# Designing a minibinder against aspartate carbamoyltransferase

The target is aspartate carbamoyltransferase from Burkholderiales, possibly a single domain of it.

Target sequence: MRFTLTALTLFAAANVWAGQPHGALERRQETVAQRGAEVMPFELAATVHMFKKTADGGIQQVVARDRSDATQIRLIRRHLREIQQEFMRRDFSSPATIHGNDMPGLATLRNAKPDELLVYYRNVAAGAELVYHGSDAETIKAVHQWFDAQVSDHGADAIEMHHHHSK

Starting binder sequence: NLRKLEDELFELIIKFIKRVDKDKFKAFMKAFSKFNVYLMGDDDEEEKLEEAVEKLLKLLSKEDAKEFRKAMAKIRAAMQ

The two are predicted to dock like this:
């Protein structure tokens, strides 16, 4: 999370805090967007990536902003079907290409045994989703950490969704 | 209705994977992934779907295979 800190110390040197890392987050998000455009077949600006943490893992949903855009919807669904298969064999190279190999939680997910992490695909209105099911606390925590890092990296192209109260 | 049936199917898969022999985990993960994407995707890949189903069924006990077939029948009916 970025915040601007005005250094009002007695010398209040604007150049000191003007060099603070708040621009680093913006540069990282720009790099992630560029790499995302090279990896994902759909137009990033035409989509929303939603990450919802659940008690057993999480849900990653990708939808077209224009619900009538059949081309984007088909591209989203094709890509997420490919990702589902990759993640089930613990191939996380696509997100690693976009975000780097050092994302929080990623090492645990990459090393998860077959019965520790299940990822499955589902169509949704205007797009698709991947559901992540962790069988133990360590794997569930890794999904949550990894989701938080993705939301941070994508900025306006991603949102964190809270749990819905279903009844 | 279809979402509920899909949820029930995936709960069965979670149960089945805990019962599959360790030396068959890789085969199960591969067959499940193909099954999942061919059933739930937009592509008309019925032959590949049936191949994935057959591979899954060979990895399950007779009892689990019966449960899987029941869940599949409900989903196919709801897709009509």
């Amino acid at each position: 999370m970025r915040f601007t800190l005005t250094a009002l110390t007695l010398f209040a040197a604007a150049n000191v805090w003007a060099g603070q890392p708040h621009g680093a987050l913006e540069r990282r998000q720009e790099t992630v967007a560029q790499r995302g455009a090279e990896v994902m077949p759909f137009e990033l600006a035409a989509t929303v990536h939603m990450f919802k943490k659940t008690a057993d893992g999480g849900i990653q949903q990708v939808v077209a902003r224009d619900r009538s855009d059949a081309t984007q919807i088909r591209l989203i669904r094709r890509h997420l079907r490919e990702i589902q298969q990759e993640f089930m064999r613990r191939d996380f190279s696509s997100p690693a290409t976009i975000h780097g190999n050092d994302m929080p939680g990623l090492a645990t997910l990459r090393n998860a045994k077959p019965d520790e992490l299940l990822v499955y695909y589902r169509n949704v209105a205007a797009g698709a989703e991947l559901v992540y099911h962790g069988s133990d606390a360590e794997t569930i925590k890794a999904v949550h950490q990894w989701f938080d890092a993705q939301v941070s990296d994508h900025g306006a192209d991603a949102i964190e969704m809270h749990h819905h109260h279903s009844k | 209705n279809l979402r509920k049936l899909e949820d029930e199917l995936f709960e069965l898969i979670i149960k089945f994977i805990k019962r599959v022999d360790k030396d068959k985990f890789k085969a199960f993960m591969k067959a499940f992934s193909k099954f999942n994407v061919y059933l739930m995707g937009d592509d008309d890949e019925e032959e590949k779907l049936e191949e994935a189903v057959e591979k899954l069924l060979k990895l399950l006990s007779k009892e689990d295979a019966k449960e899987f077939r029941k869940a599949m029948a409900k989903i196919r009916a709801a897709m009509q």

All structures and binding outcomes here are computational predictions, and none has been measured.

## The middle of binder helices 1 and 2

The first candidate carried F10L/F32M/S33T. In the starting binder, F10 on helix 1 rested against target Y120. On helix 2, F32 lay against target M88, L118 and Y120, while S33 hydrogen-bonded to target Q84 and touched Q85 and M88. Computed binding went down sharply, and the binder could not be placed reliably. Removing both rings beside target Y120 may have left the hydrophobic center poorly filled, though no single edit could be blamed.

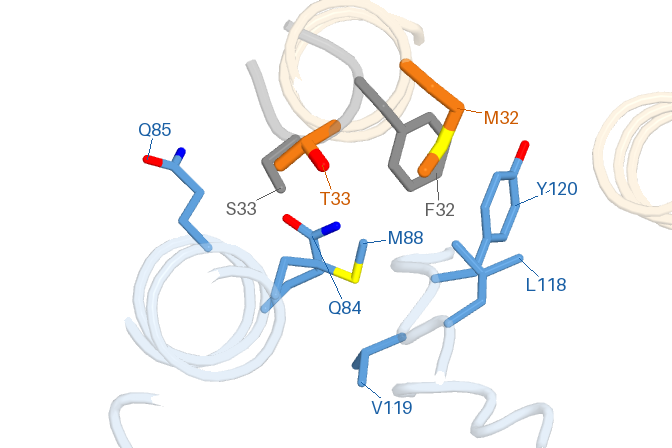
Binder edits F32M/S33T near target Q84, M88, L118 and Y120, with old side chains in gray, new ones in orange and target residues in blue. Throughout, dashed lines are the polar contacts of just the one model drawn; the discussion ignores those that don't recur across predictions.

Next came K34R/N36Q/V37A, all on helix 2. Binder K34 only grazed target Q85. N36 lay against target Y120 and Y121 and hydrogen-bonded to the Y121 backbone, and V37 leaned on R81, Q84 and Q85 of a target helix. The modelled interaction got much weaker, with no dependable pose. Glutamine carries its amide one carbon farther out than asparagine, possibly overshooting the backbone partner, and alanine offers less packing surface than valine.

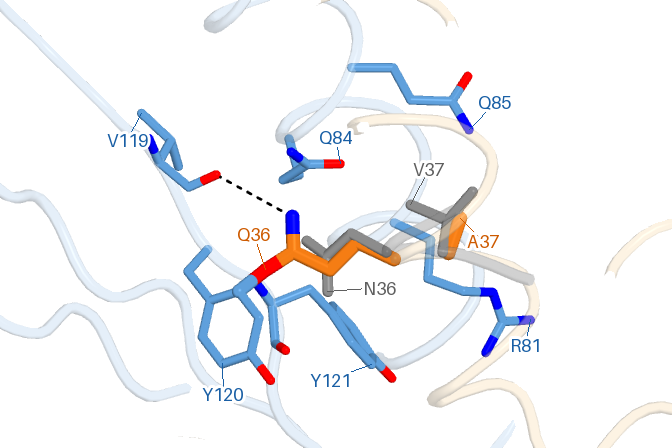
Binder edits N36Q/V37A beside target R81, Q84, Q85, Y120 and Y121.

I14L/F32H/K34R revisited binder F32 and the peripheral K34, and also changed I14, which sat against target L118 and H133. This candidate was far inferior to the start by the score. H32 hydrogen-bonded to target Y120 but gave up M88 and L118, L14 traded target H133 for D115, and R34 found no lasting partner. Binder R3 and D7 also lost their salt bridges to target E129 and R122. A polar ring probably suited the greasy M88/L118 patch poorly.

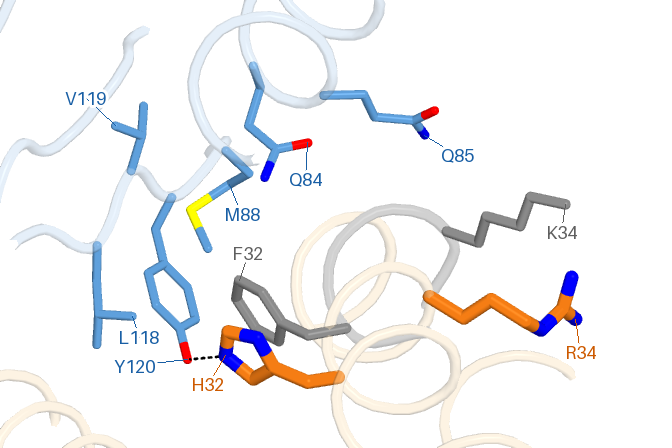
Binder edits F32H/K34R with target Q85, M88, L118 and Y120.

In I17L/N36L/V37A, binder I17, which touched target D115, was changed along with N36, the partner of the target's Y121 backbone, and V37, on the target helix. Computed binding fell a long way, and no trustworthy complex emerged. Leucine is about the size of asparagine but has no side-chain hydrogen-bonding groups, so it may have left the edge of the target strand unsatisfied. The smaller residue at 37 could also have contributed.

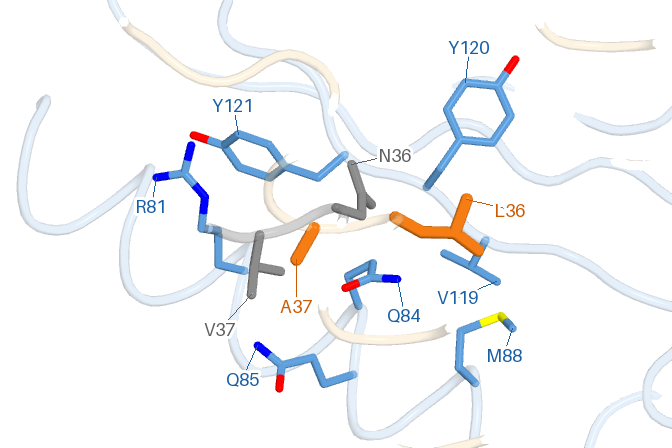
Binder edits N36L/V37A near target R81, Q84, Y120 and Y121.

## The face of the target sheet

F10M/E11K/D43S replaced binder F10, the ring against target Y120, together with E11, which had no persistent contact, and D43 on helix 3, which brushed target R81. The modelled interaction got stronger, and all three edits were carried forward in the best design so far.

M10 reached target L118 as well as Y120, K11 came just within reach of target D56, and S43 made no regular contact. Binder D7 gained a hydrogen bond to target Y120, and K18 met target D115. Flexible methionine may fit the sheet better than a rigid ring, but the removal of two negative charges could have mattered too.

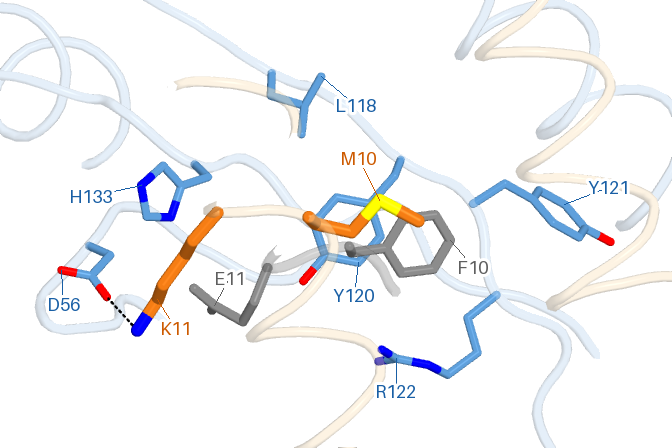
Binder edits F10M/E11K with target D56, L118, Y120 and H133.

K11A/I14R/F32R was then made on this design. Binder K11 had only its glancing contact with target D56, whereas I14 covered target L118 and H133, and F32 covered target M88, L118 and Y120. Computed binding dropped steeply, leaving no credible pose. Both arginines replaced side chains on target L118, and the cost of burying charge on a hydrophobic surface is a likely explanation.

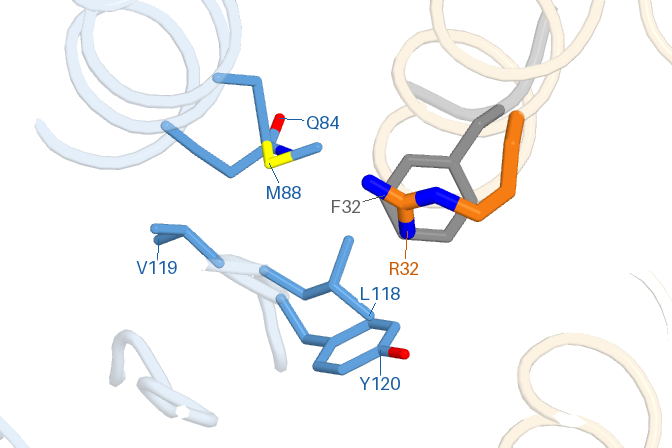
Binder edit F32R among target M88, L118 and Y120.

## The target loop at P114 and D115

I17W/F25Y/F32V altered binder I17, which touched target P114 and D115, F25, which rested on P114, and the central F32. By the score, this candidate was about level with the best design so far, and it was not kept.

W17 spread over target D115, E116, L117, L118, H133 and S135 and hydrogen-bonded to the P114 backbone. Y25 moved to target D115, and V32 retained only target M88. Binder E6 lost its salt bridge to target R122. The tryptophan's wider footprint may have offset losses elsewhere. Evidently a ring at 32 was not essential in this setting, where the replacement was still hydrophobic.

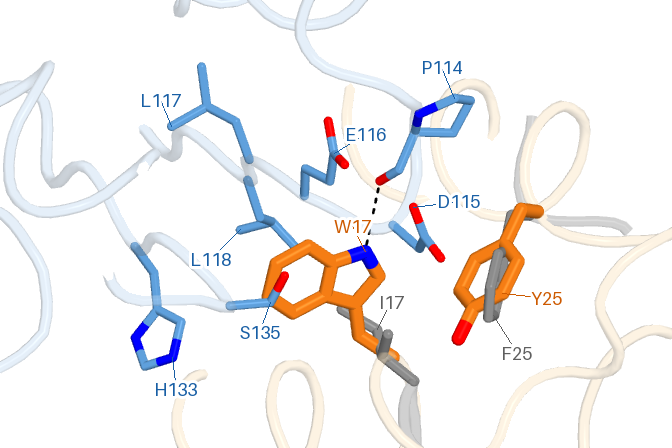
Binder edits I17W/F25Y near target P114, D115, L118 and H133, with the old binder laid onto the new pose.

## The strand edge from target Y120 to N123

F32V/N36S/M40W changed three binder residues along one face of helix 2. F32 and N36 both lay against target Y120, with N36 bonded to the Y121 backbone. M40 touched target Y120 and R122 and formed a main-chain hydrogen bond with N123. Computed binding went down.

The binder shifted on the target. V32 touched target L118 and Y120 but not M88, S36 preserved the bond to the Y121 backbone, and W40 lay on target Y121 and N123 without the main-chain bond. Binder R3 and E6 lost their interactions with target R122. A bulky indole combined with smaller neighbors may have tilted the binder away from its earlier fit.

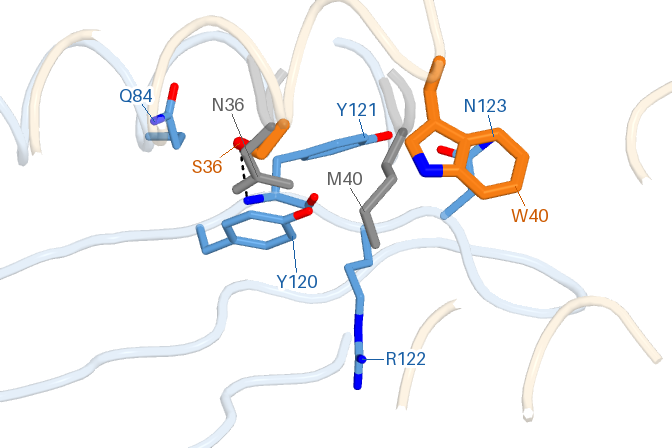
Binder edits M40W/N36S beside target Y120, Y121, R122 and N123, with the old binder laid onto the new pose.

The next candidate, I14V/V37A/M40F, again changed binder M40, along with I14, on target L118 and H133, and V37, now touching only target R81. It was inferior by the score. F40 reproduced the methionine's contacts, including the bond to target N123, but V14 no longer reached target H133 and A37 hardly met R81. The contacts point toward thinner packing from the two shortened side chains, without clearing the phenylalanine.

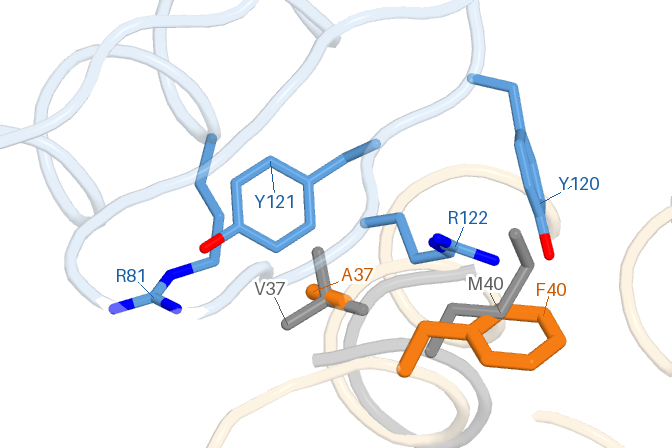
Binder edits M40F/V37A with target R81, Y120 and R122.

## Around target R122 and along helix 1

E6S/D7Y/V37T replaced binder E6 and D7, both salt-bridged to target R122, with D7 also hydrogen-bonded to Y120, and put a hydroxyl into the side chain facing target R81. The modelled interaction became far weaker.

S6 touched target Y120, Y7 hydrogen-bonded to target D56, and T37 stayed on R81. Binder G41 lost its backbone bond to target N123. Neither acid remained to pair with target R122, which seems the likeliest cause, although the tyrosine's bulk and the threonine's polarity were not tested separately.

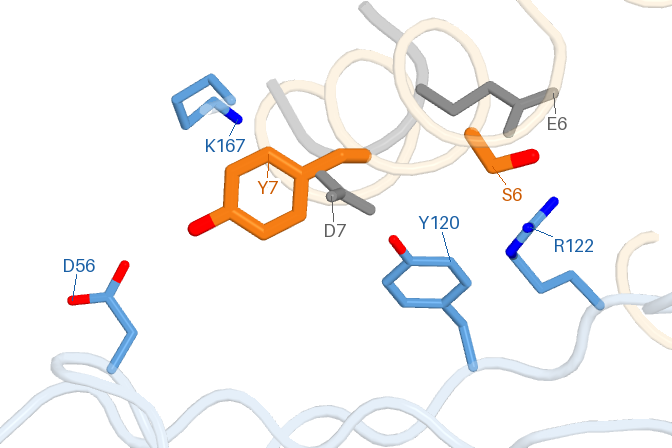
Binder edits D7Y/E6S near target D56, Y120 and R122.

R3Q/I14T/S33A followed. Binder R3 formed a salt bridge with target E129 while lying against the like-charged R122. I14 covered target L118 and H133, and S33 hydrogen-bonded to target Q84. Computed binding was essentially unchanged, and the edits were not retained.

Q3 still touched target R122, T14 met target D115 and H133, and A33 rested on target Q85. Neither the E129 salt bridge nor the serine's hydrogen bond appeared indispensable. At position 3, relief from charge repulsion may have balanced the lost pairing.

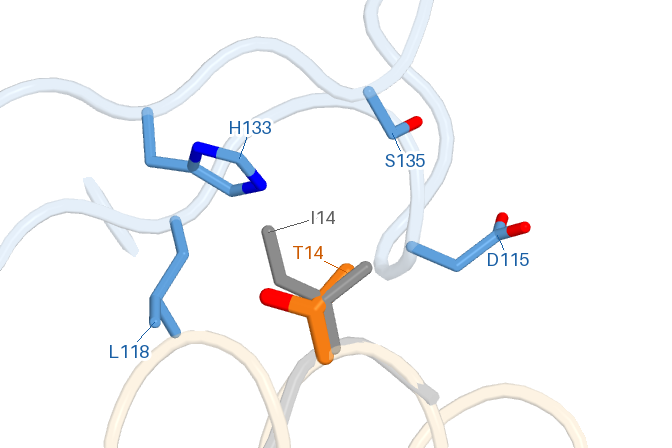
Binder edit I14T among target D115, L118, H133 and S135.

D7A/I17V/G41A removed binder D7's links to target Y120 and R122, shortened I17 on target P114 and D115, and added a methyl group at G41, a loop residue whose backbone bonded to target N123. The modelled interaction held roughly steady, so the best design so far stayed as it was.

V17 kept both loop contacts, while A7 and A41 had no consistent partners. Binder E6 settled against target Y120 and R122, and M10 reached target V131. This suggests that one acid facing target R122 can suffice.

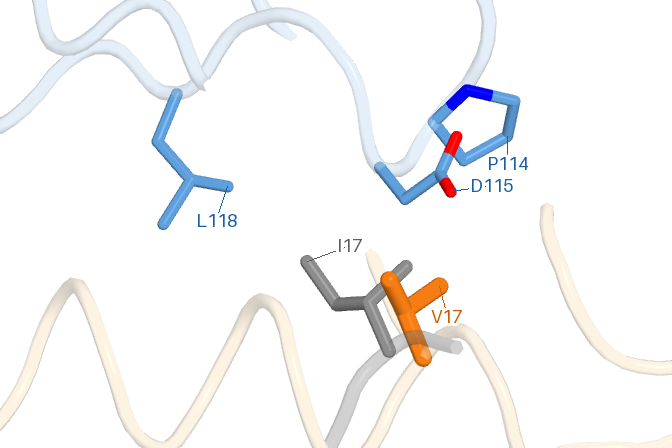
Binder edit I17V beside target P114, D115 and L118.

## The central patch and its rim

D7A/I17L/F32Y again changed binder D7, paired with target R122, and I17, on the target loop, this time with F32 over target M88, L118 and Y120. Computed binding went up, and this became the best design so far, with all three edits carried forward.

Y32 stayed on target M88 and L118 and added a hydrogen bond to the V119 backbone. L17 kept the loop contacts, and A7 had no steady partner. Binder E6 gained a hydrogen bond to target Y120, although main-chain pairing of M40 and G41 with target N123 was lost. Tyrosine plausibly helped by preserving a hydrophobic ring while satisfying a backbone group on the strand. D7A had also appeared in the preceding, unchanged candidate, which points toward F32Y or I17L without separating them.

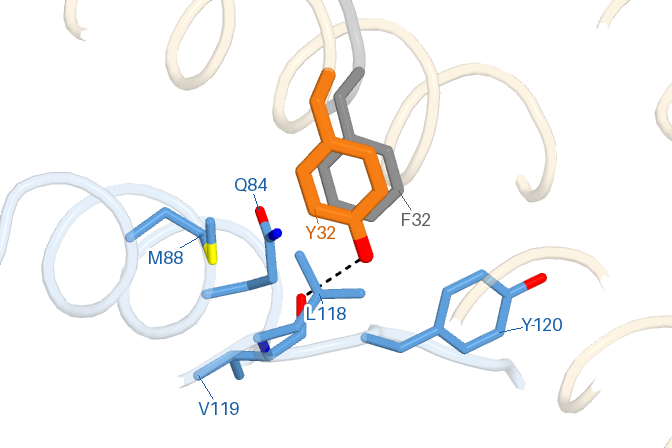
Binder edit F32Y with target M88, L118, V119 and Y120.

E6L/M10L/K15R was built on the new design. Binder E6 held target Y120 and R122, M10 now spanned target L118, Y120, V131 and H133, and K15 had no regular contact. This candidate was greatly inferior by the score and lacked a reliable pose. With D7 already gone, E6L probably left target R122 without an acidic partner. Branched leucine may also fit the sheet less well than methionine, though both L10 candidates carried other suspect edits.

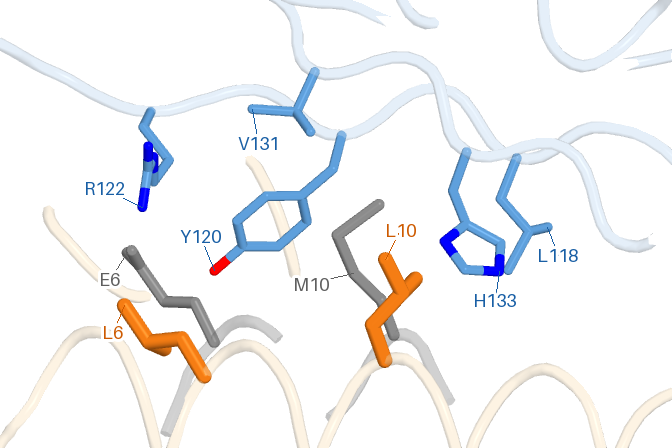
Binder edits M10L/E6L near target L118, Y120, R122, V131 and H133.

R3E/Y32S/K34R reversed the charge of binder R3, beside target R122 and E129, replaced Y32, on target M88, L118 and the V119 backbone, and changed K34, which skimmed target Q85. The modelled interaction weakened greatly, and the binder's position was uncertain. Serine is probably too short and polar to cover the central patch, and E3 may have been repelled by target E129. K34R appeared only alongside edits at 32 or 36, so its own effect remained unknown.

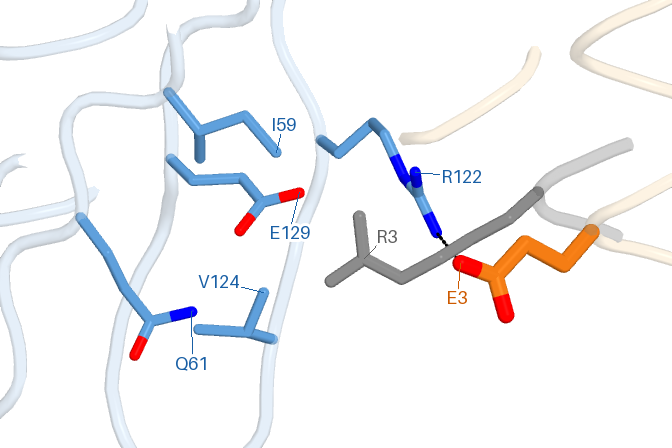
Binder edit R3E near target Q61, R122 and E129.

## What the target wants from a binder

The best design overall was the D7A/I17L/F32Y candidate, which also inherited F10M/E11K/D43S. Its computed binding was far above that of the start, and its interface was predicted with confidence.

Final binder sequence: NLRKLEAELMKLIIKFLKRVDKDKFKAFMKAYSKFNVYLMGDSDEEEKLEEAVEKLLKLLSKEDAKEFRKAMAKIRAAMQ

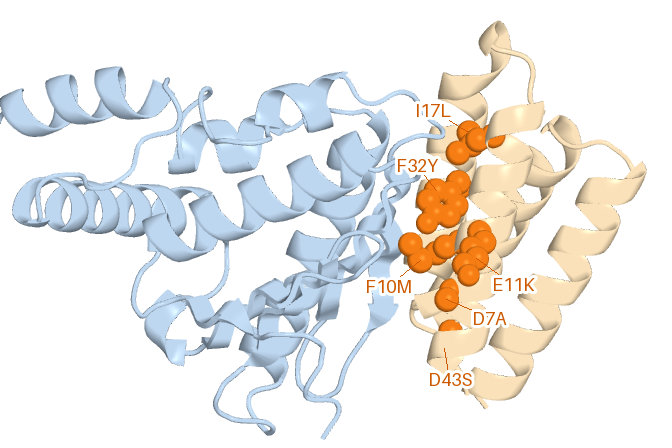
The whole final complex, with the target in pale blue, the binder in pale orange and side chains that differ from the start as orange spheres.

The predictions favor hydrophobic cover over target M88, L118 and Y120. The best combination had flexible methionine at binder position 10, isoleucines at 13 and 14, and tyrosine at 32, whose hydroxyl could reach the target's V119 backbone. Binder L17, F25 and M29 extended this cover onto the target's P114 loop, where position 17 tolerated side chains from valine to tryptophan.

At the rim, the predictions favor an acid facing target R122, supplied by binder E6, and a short hydrogen-bonding residue such as N36 against the target's Y121 backbone. They also favor keeping binder V37 on the target helix near R81 and M40 along the strand. Binder positions 3, 7 and 33 seemed more forgiving, accepting glutamine, alanine and alanine, respectively.

The changes to avoid, going by the predictions, are arginine at binder position 14, histidine, arginine or serine at 32, glutamine or leucine at 36, alanine or threonine at 37, aromatic residues at 40, and loss of both acids at 6 and 7. Each was seen only together with other edits, so these cautions remain inferences.